Researcher: Which surface of the target does this minibinder cover?

Modeller: The target is a DYW domain-containing protein. The binder covers a helical stretch near its N-terminus, where hydrophobic side chains lie among lysines and arginines, and extends over neighbouring loops and helices. All structures and binding outcomes here are computed, not measured.

Researcher: The target sequence is: MKHISELDPLNDYAEVGKWEQVTKIRKLMKNRGVKKTPGCSSITIDRTVHEFVAGDESHPECDEIFERWEKLLVKMKEEGYVPNTSVVLLDVEDKEKEKFLFRHSEKLALVYGLMNTKPGMPIRIMKNLRVCEDCHAAFKILSAIEKKEIVVRDRSRFHCFKNGDCTCKDYW

The starting binder, our first baseline, is: QFKKKFYNFSKEETNIFYLIFKELLKSQGIKVSKKVLDELFVNLMEFLDEADVEFVDKRLDKYIELLLKEARRNQ

Each trial makes swaps in the baseline, the best binder so far. What is the expected affinity change for Leu40Ser+Asp61His?

Modeller: Leu40, in the binder's second helix, rests against target Thr85, and Asp61, in the third, forms a salt bridge with target Arg26. A large decrease is expected. The variant has no reliable pose. Losing either the packing or the charge pair could be responsible.

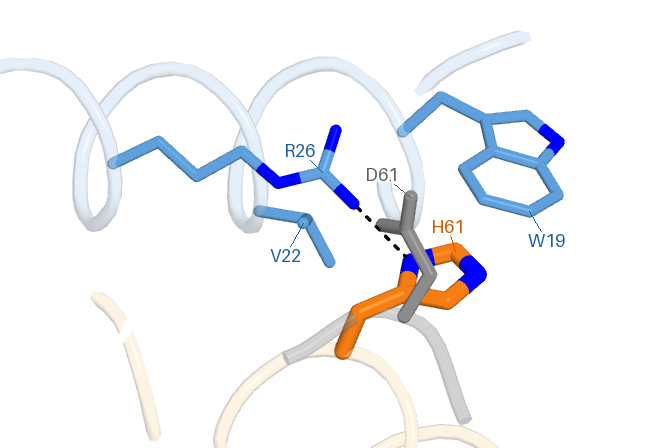
Asp61His is shown near target Trp19, Val22 and Arg26, with the old side chain gray, the new one orange and target residues blue. In every panel, a dashed line is a polar contact in that particular model; the text follows the consensus of the predictions, so the two can differ.

Researcher: Characterise the effect of Leu60Gln on binding.

Modeller: Leu60, in the third helix, nestles against target Val22, Ile25 and Arg26. The effect is very unfavourable: predicted binding suffers badly. No dependable pose emerges, probably because a polar amide suits this largely hydrophobic patch poorly.

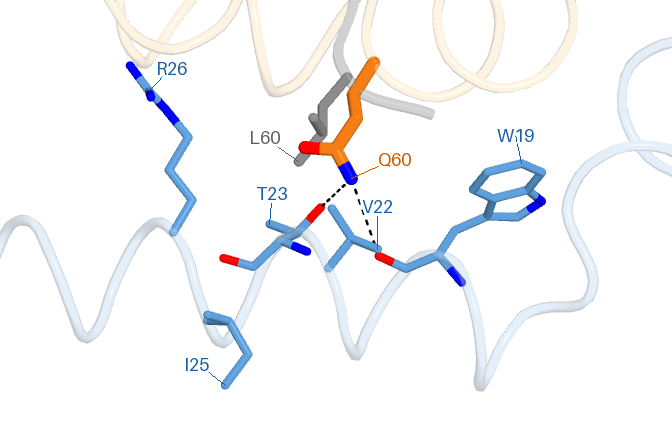
Leu60Gln is shown with target Val22, Ile25 and Arg26.

Researcher: What's the verdict on Leu48Glu+Asp49Ser?

Modeller: In the second helix, Leu48 touches target Ile25, while Asp49 grazes target Leu129. Unfavourable, with much weaker predicted binding. The binder's placement becomes uncertain. Burying a charge beside isoleucine is a plausible cost, though the swaps aren't separated.

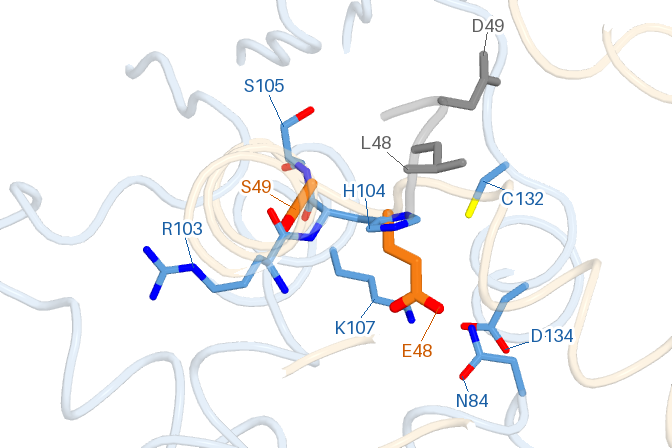
Leu48Glu+Asp49Ser is overlaid on the earlier pose, near target Arg103, His104 and Cys132.

Researcher: Which direction does binding move with Glu50Arg+Tyr63Leu+Leu66Pro?

Modeller: Glu50, in the second helix, pairs with target Lys127 and hydrogen-bonds to the target backbone at Gly39 and Ser105. In the third, Tyr63 meets target Phe100 and Leu66 meets target Leu89. Predicted binding moves sharply downward, leaving no trustworthy pose. Arginine could repel the lysine, leucine gives up an aromatic contact, and proline could distort the helix.

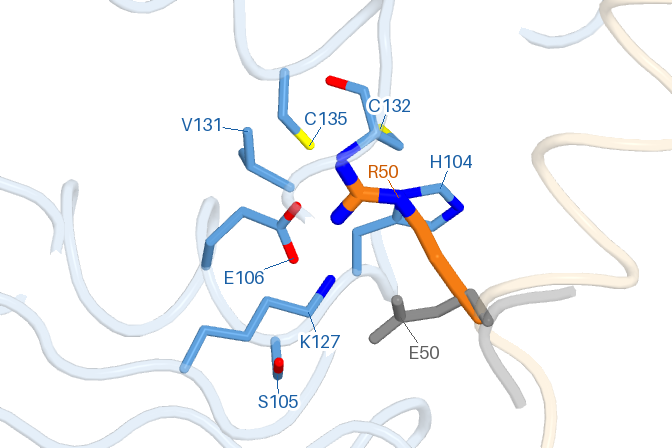
Glu50Arg is overlaid on the earlier pose, near target Ser105, Glu106 and Lys127.

Researcher: What is the expected affinity change for Phe55Tyr?

Modeller: Phe55, in the third helix, lies against target Gly55, Phe100 and Arg103. No change to speak of is expected, so the baseline stays. The pose shifts and the tyrosine finds no lasting contact, while binder Val53 gains packing against target Met29. That rearrangement may compensate.

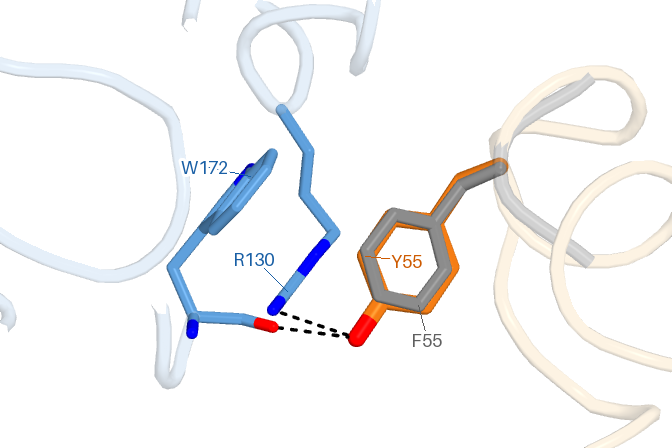
Phe55Tyr is shown near target Arg130 and Trp172, with the old binder overlaid on the new pose.

Researcher: Characterise the effect of Glu50Tyr+Leu60Tyr.

Modeller: Glu50 holds its salt bridge to target Lys127, and Leu60 covers the patch around target Val22 and Ile25. Unfavourable: predicted binding suffers. The variant can't be placed with confidence. One tyrosine removes a charge and the other may crowd the patch, but their shares are unknown.

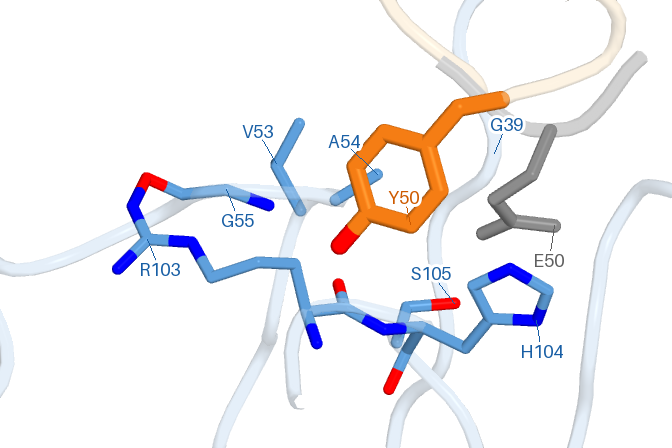
Glu50Tyr is overlaid on the earlier pose, near target Gly39, Ala54 and His104.

Researcher: What's the verdict on Lys4Met+Asn74Arg?

Modeller: Lys4, in the binder's opening loop, forms a salt bridge with target Glu133. Asn74, in the third helix, has no stable target partner. Very favourable: predicted binding improves greatly, and this becomes the baseline. Met4 lies against target Arg130, which also gains a salt bridge from binder Glu46, while Arg74 remains unengaged. A neutral, flexible chain may suit that arginine's surroundings better than lysine, though neither swap is tested alone.

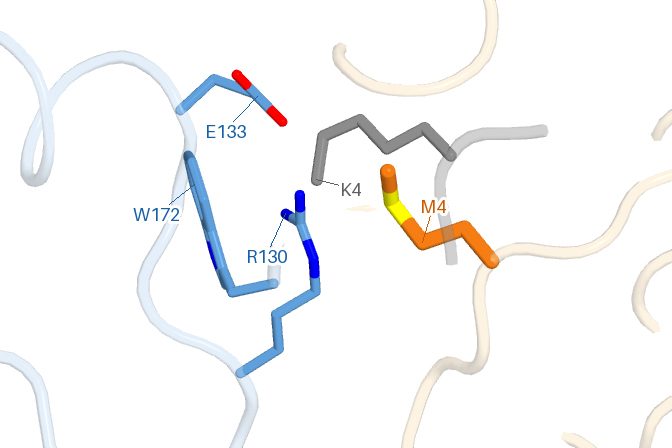
Lys4Met is shown with target Arg130, Glu133 and Trp172.

Researcher: Which direction does binding move with Asp49Tyr+Glu70Gln?

Modeller: In this baseline, Asp49's backbone hydrogen-bonds to target Lys36, and Glu70, in the third helix, touches target Thr85. Predicted binding moves steeply downward. Tyr49 reaches target His104, Cys132 and Lys127, and Gln70 skims target Leu89. Meanwhile binder Met4 loses target Arg130, and binder Asn8 loses contacts with target Lys36 and Thr37. Accommodating the ring may unsettle the opening loop.

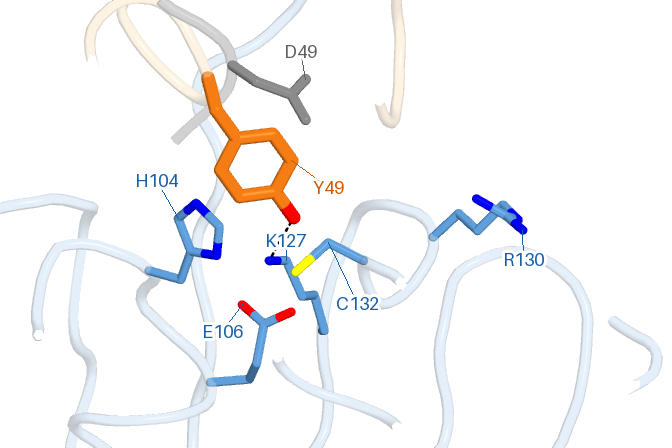
Asp49Tyr is shown near target His104, Lys127 and Cys132, with the old binder overlaid on the new pose.

Researcher: What is the expected affinity change for Asn8Gln?

Modeller: Asn8, in the opening loop, touches target Lys36 and hydrogen-bonds with target Arg32 and Thr37. A large decrease is expected. Gln8 keeps the lysine contact and the threonine bond but loses the bond to arginine, and binder Glu46 loses its salt bridge to target Arg130. One extra methylene may be enough to displace a closely fitted loop.

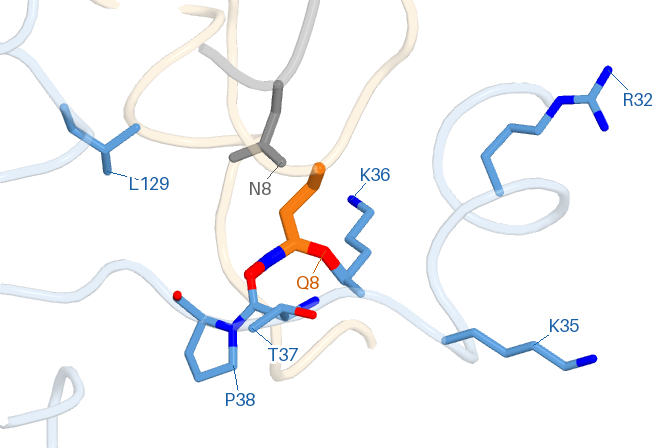
Asn8Gln is shown with target Arg32, Lys36 and Thr37.

Researcher: Characterise the effect of Arg59Asn.

Modeller: Arg59, in the third helix, forms salt bridges with target Asp94 and Glu98. Favourable: predicted binding improves, and the swap joins the baseline. Asn59 makes no persistent target contact, and some nearby packing disappears too, so the contacts don't explain the gain.

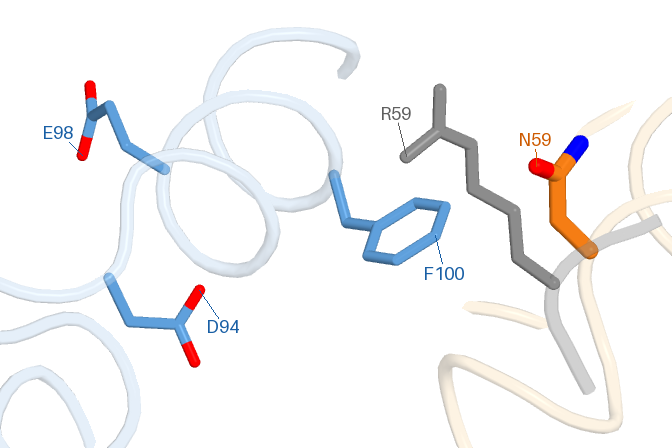
Arg59Asn is shown with target Asp94, Glu98 and Phe100.

Researcher: What's the verdict on Asp52Ser?

Modeller: Asp52, in the loop between the second and third helices, only brushes target Lys36 and Pro38. Unfavourable, with weaker predicted binding. Serine brushes the same residues, so the contacts offer no explanation. Longer-range attraction to this lysine-rich surface may be lost.

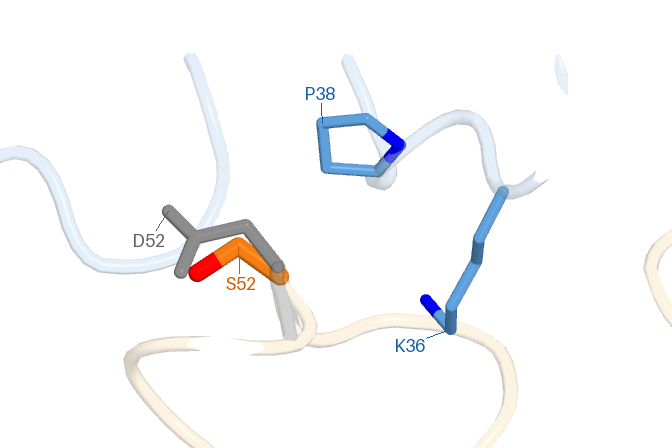
Asp52Ser is shown with target Lys36 and Pro38.

Researcher: Which direction does binding move with Leu48Met+Ala51Ser?

Modeller: Leu48 sits against target Ile25 and Met29. Both it and Ala51, in the connecting loop, hydrogen-bond through their backbones to target Lys36. Predicted binding moves downward. Those bonds survive, but Met48 no longer touches the isoleucine. Branched leucine may fit better, although the polar serine could also contribute.

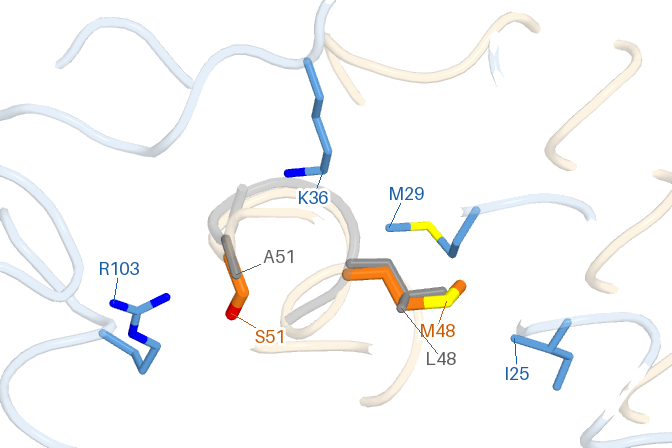
Leu48Met+Ala51Ser is shown with target Ile25, Met29 and Lys36.

Researcher: What is the expected affinity change for Leu40Glu?

Modeller: In the current baseline, Leu40 has no consistent target contact. A decrease is expected. Glu40 has none either, and binder Glu50 loses its packing against target Gly39. The cause is unclear, but leucine may help support the binder's own helices.

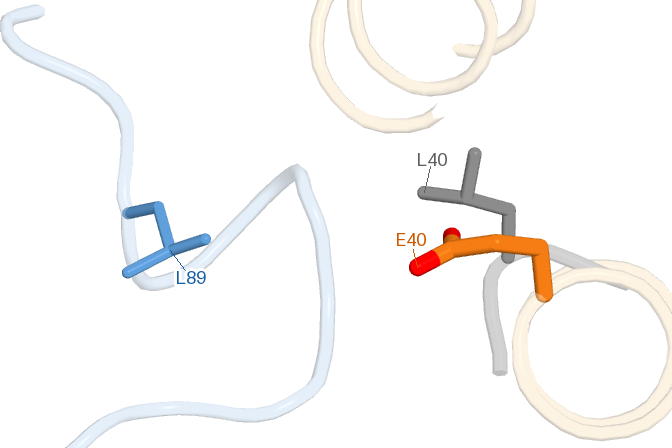
Leu40Glu is shown with target Leu89.

Researcher: Characterise the effect of Ser27Glu+Asn59Leu.

Modeller: Ser27, in the first helix, lies against target Gly17, while Asn59 lacks a regular partner. Very unfavourable: predicted binding suffers greatly. The pose shifts and Leu59 reaches target Leu89, but Glu27 holds no contact, and binder Gln28 loses its hydrogen bond to target Ala14. Glutamate may be too large for the close approach to glycine, or leucine may encourage a poorer pose.

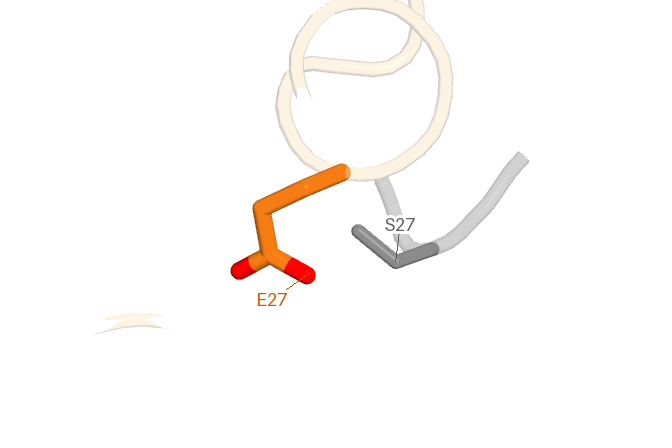
Ser27Glu is shown with the old binder overlaid on the new pose and no target residue near enough to draw.

Researcher: What's the verdict on Tyr7Asp+Ile20Asn+Ala51Phe?

Modeller: Tyr7, in the opening loop, leans on target Leu129 and Arg155. Ile20, in the first helix, touches target Gln21, Lys24 and Ile25, and Ala51 offers just its backbone bond to target Lys36. Favourable: predicted binding improves, and all three swaps are kept.

Asp7 retains the old contacts, adding a salt bridge to target Arg155 and a hydrogen bond to the backbone of target Arg130. Asn20 hydrogen-bonds to target Gln21. Phe51 keeps its backbone bond and spreads over target Ala54, Gly55, Arg103 and His104. Charge pairing, amide pairing and fuller packing could each help, but none is isolated.

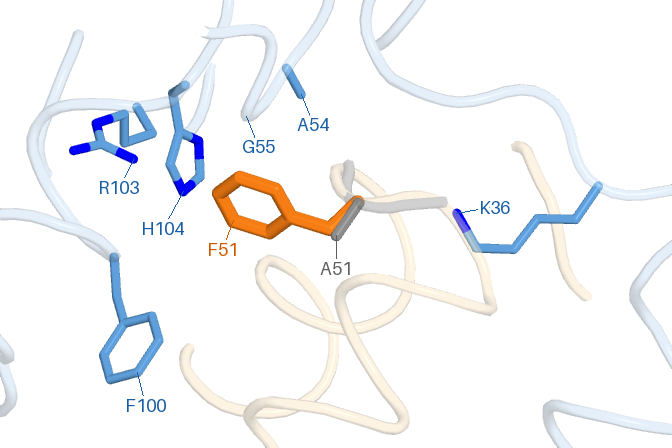
Ala51Phe is shown with target Lys36, Ala54, Gly55, Arg103 and His104.

Researcher: Which design ranks highest overall?

Modeller: The one carrying Lys4Met+Tyr7Asp+Ile20Asn+Ala51Phe+Arg59Asn+Asn74Arg, which has a confidently modelled interface and far better predicted binding than the start. Its sequence is: QFKMKFDNFSKEETNIFYLNFKELLKSQGIKVSKKVLDELFVNLMEFLDEFDVEFVDKNLDKYIELLLKEARRRQ

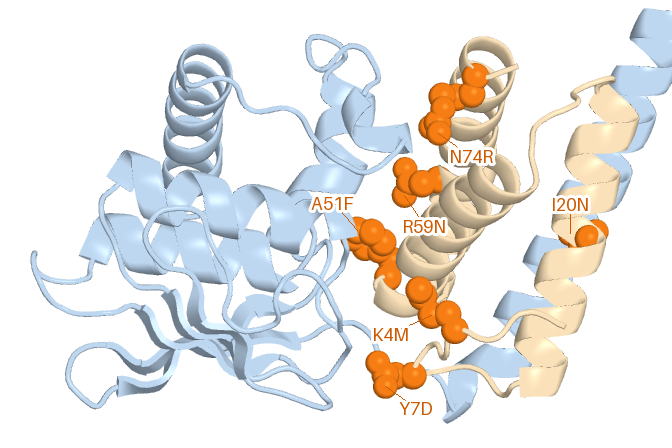
The whole final complex is shown with the target pale blue, the binder pale orange and side chains that differ from the start as orange spheres.

Researcher: What does this target want from a binder?

Modeller: The predictions favour leucines at binder positions 48 and 60, covering target Val22, Ile25 and Met29. Around them, the best design sets acids against the target's positive charges: binder Asp57 and Asp61 at target Arg26, binder Glu46 at target Arg130, and binder Glu50 at target Lys127.

Within the binder, single swaps support Asn8, Leu40, Asp52, Asn59 and Leu60, while position 55 accepts phenylalanine or tyrosine. Hydrophobic Met4, acidic Asp7, polar Asn20, small Ser27 and aromatic Phe51 have support only from combined swaps.

The predictions argue against polar replacements for those leucines, a longer amide at position 8 and losing the charge at 52. Less certainly, they disfavour a bulky ring at 49, charge reversal at 50 and proline within the third helix.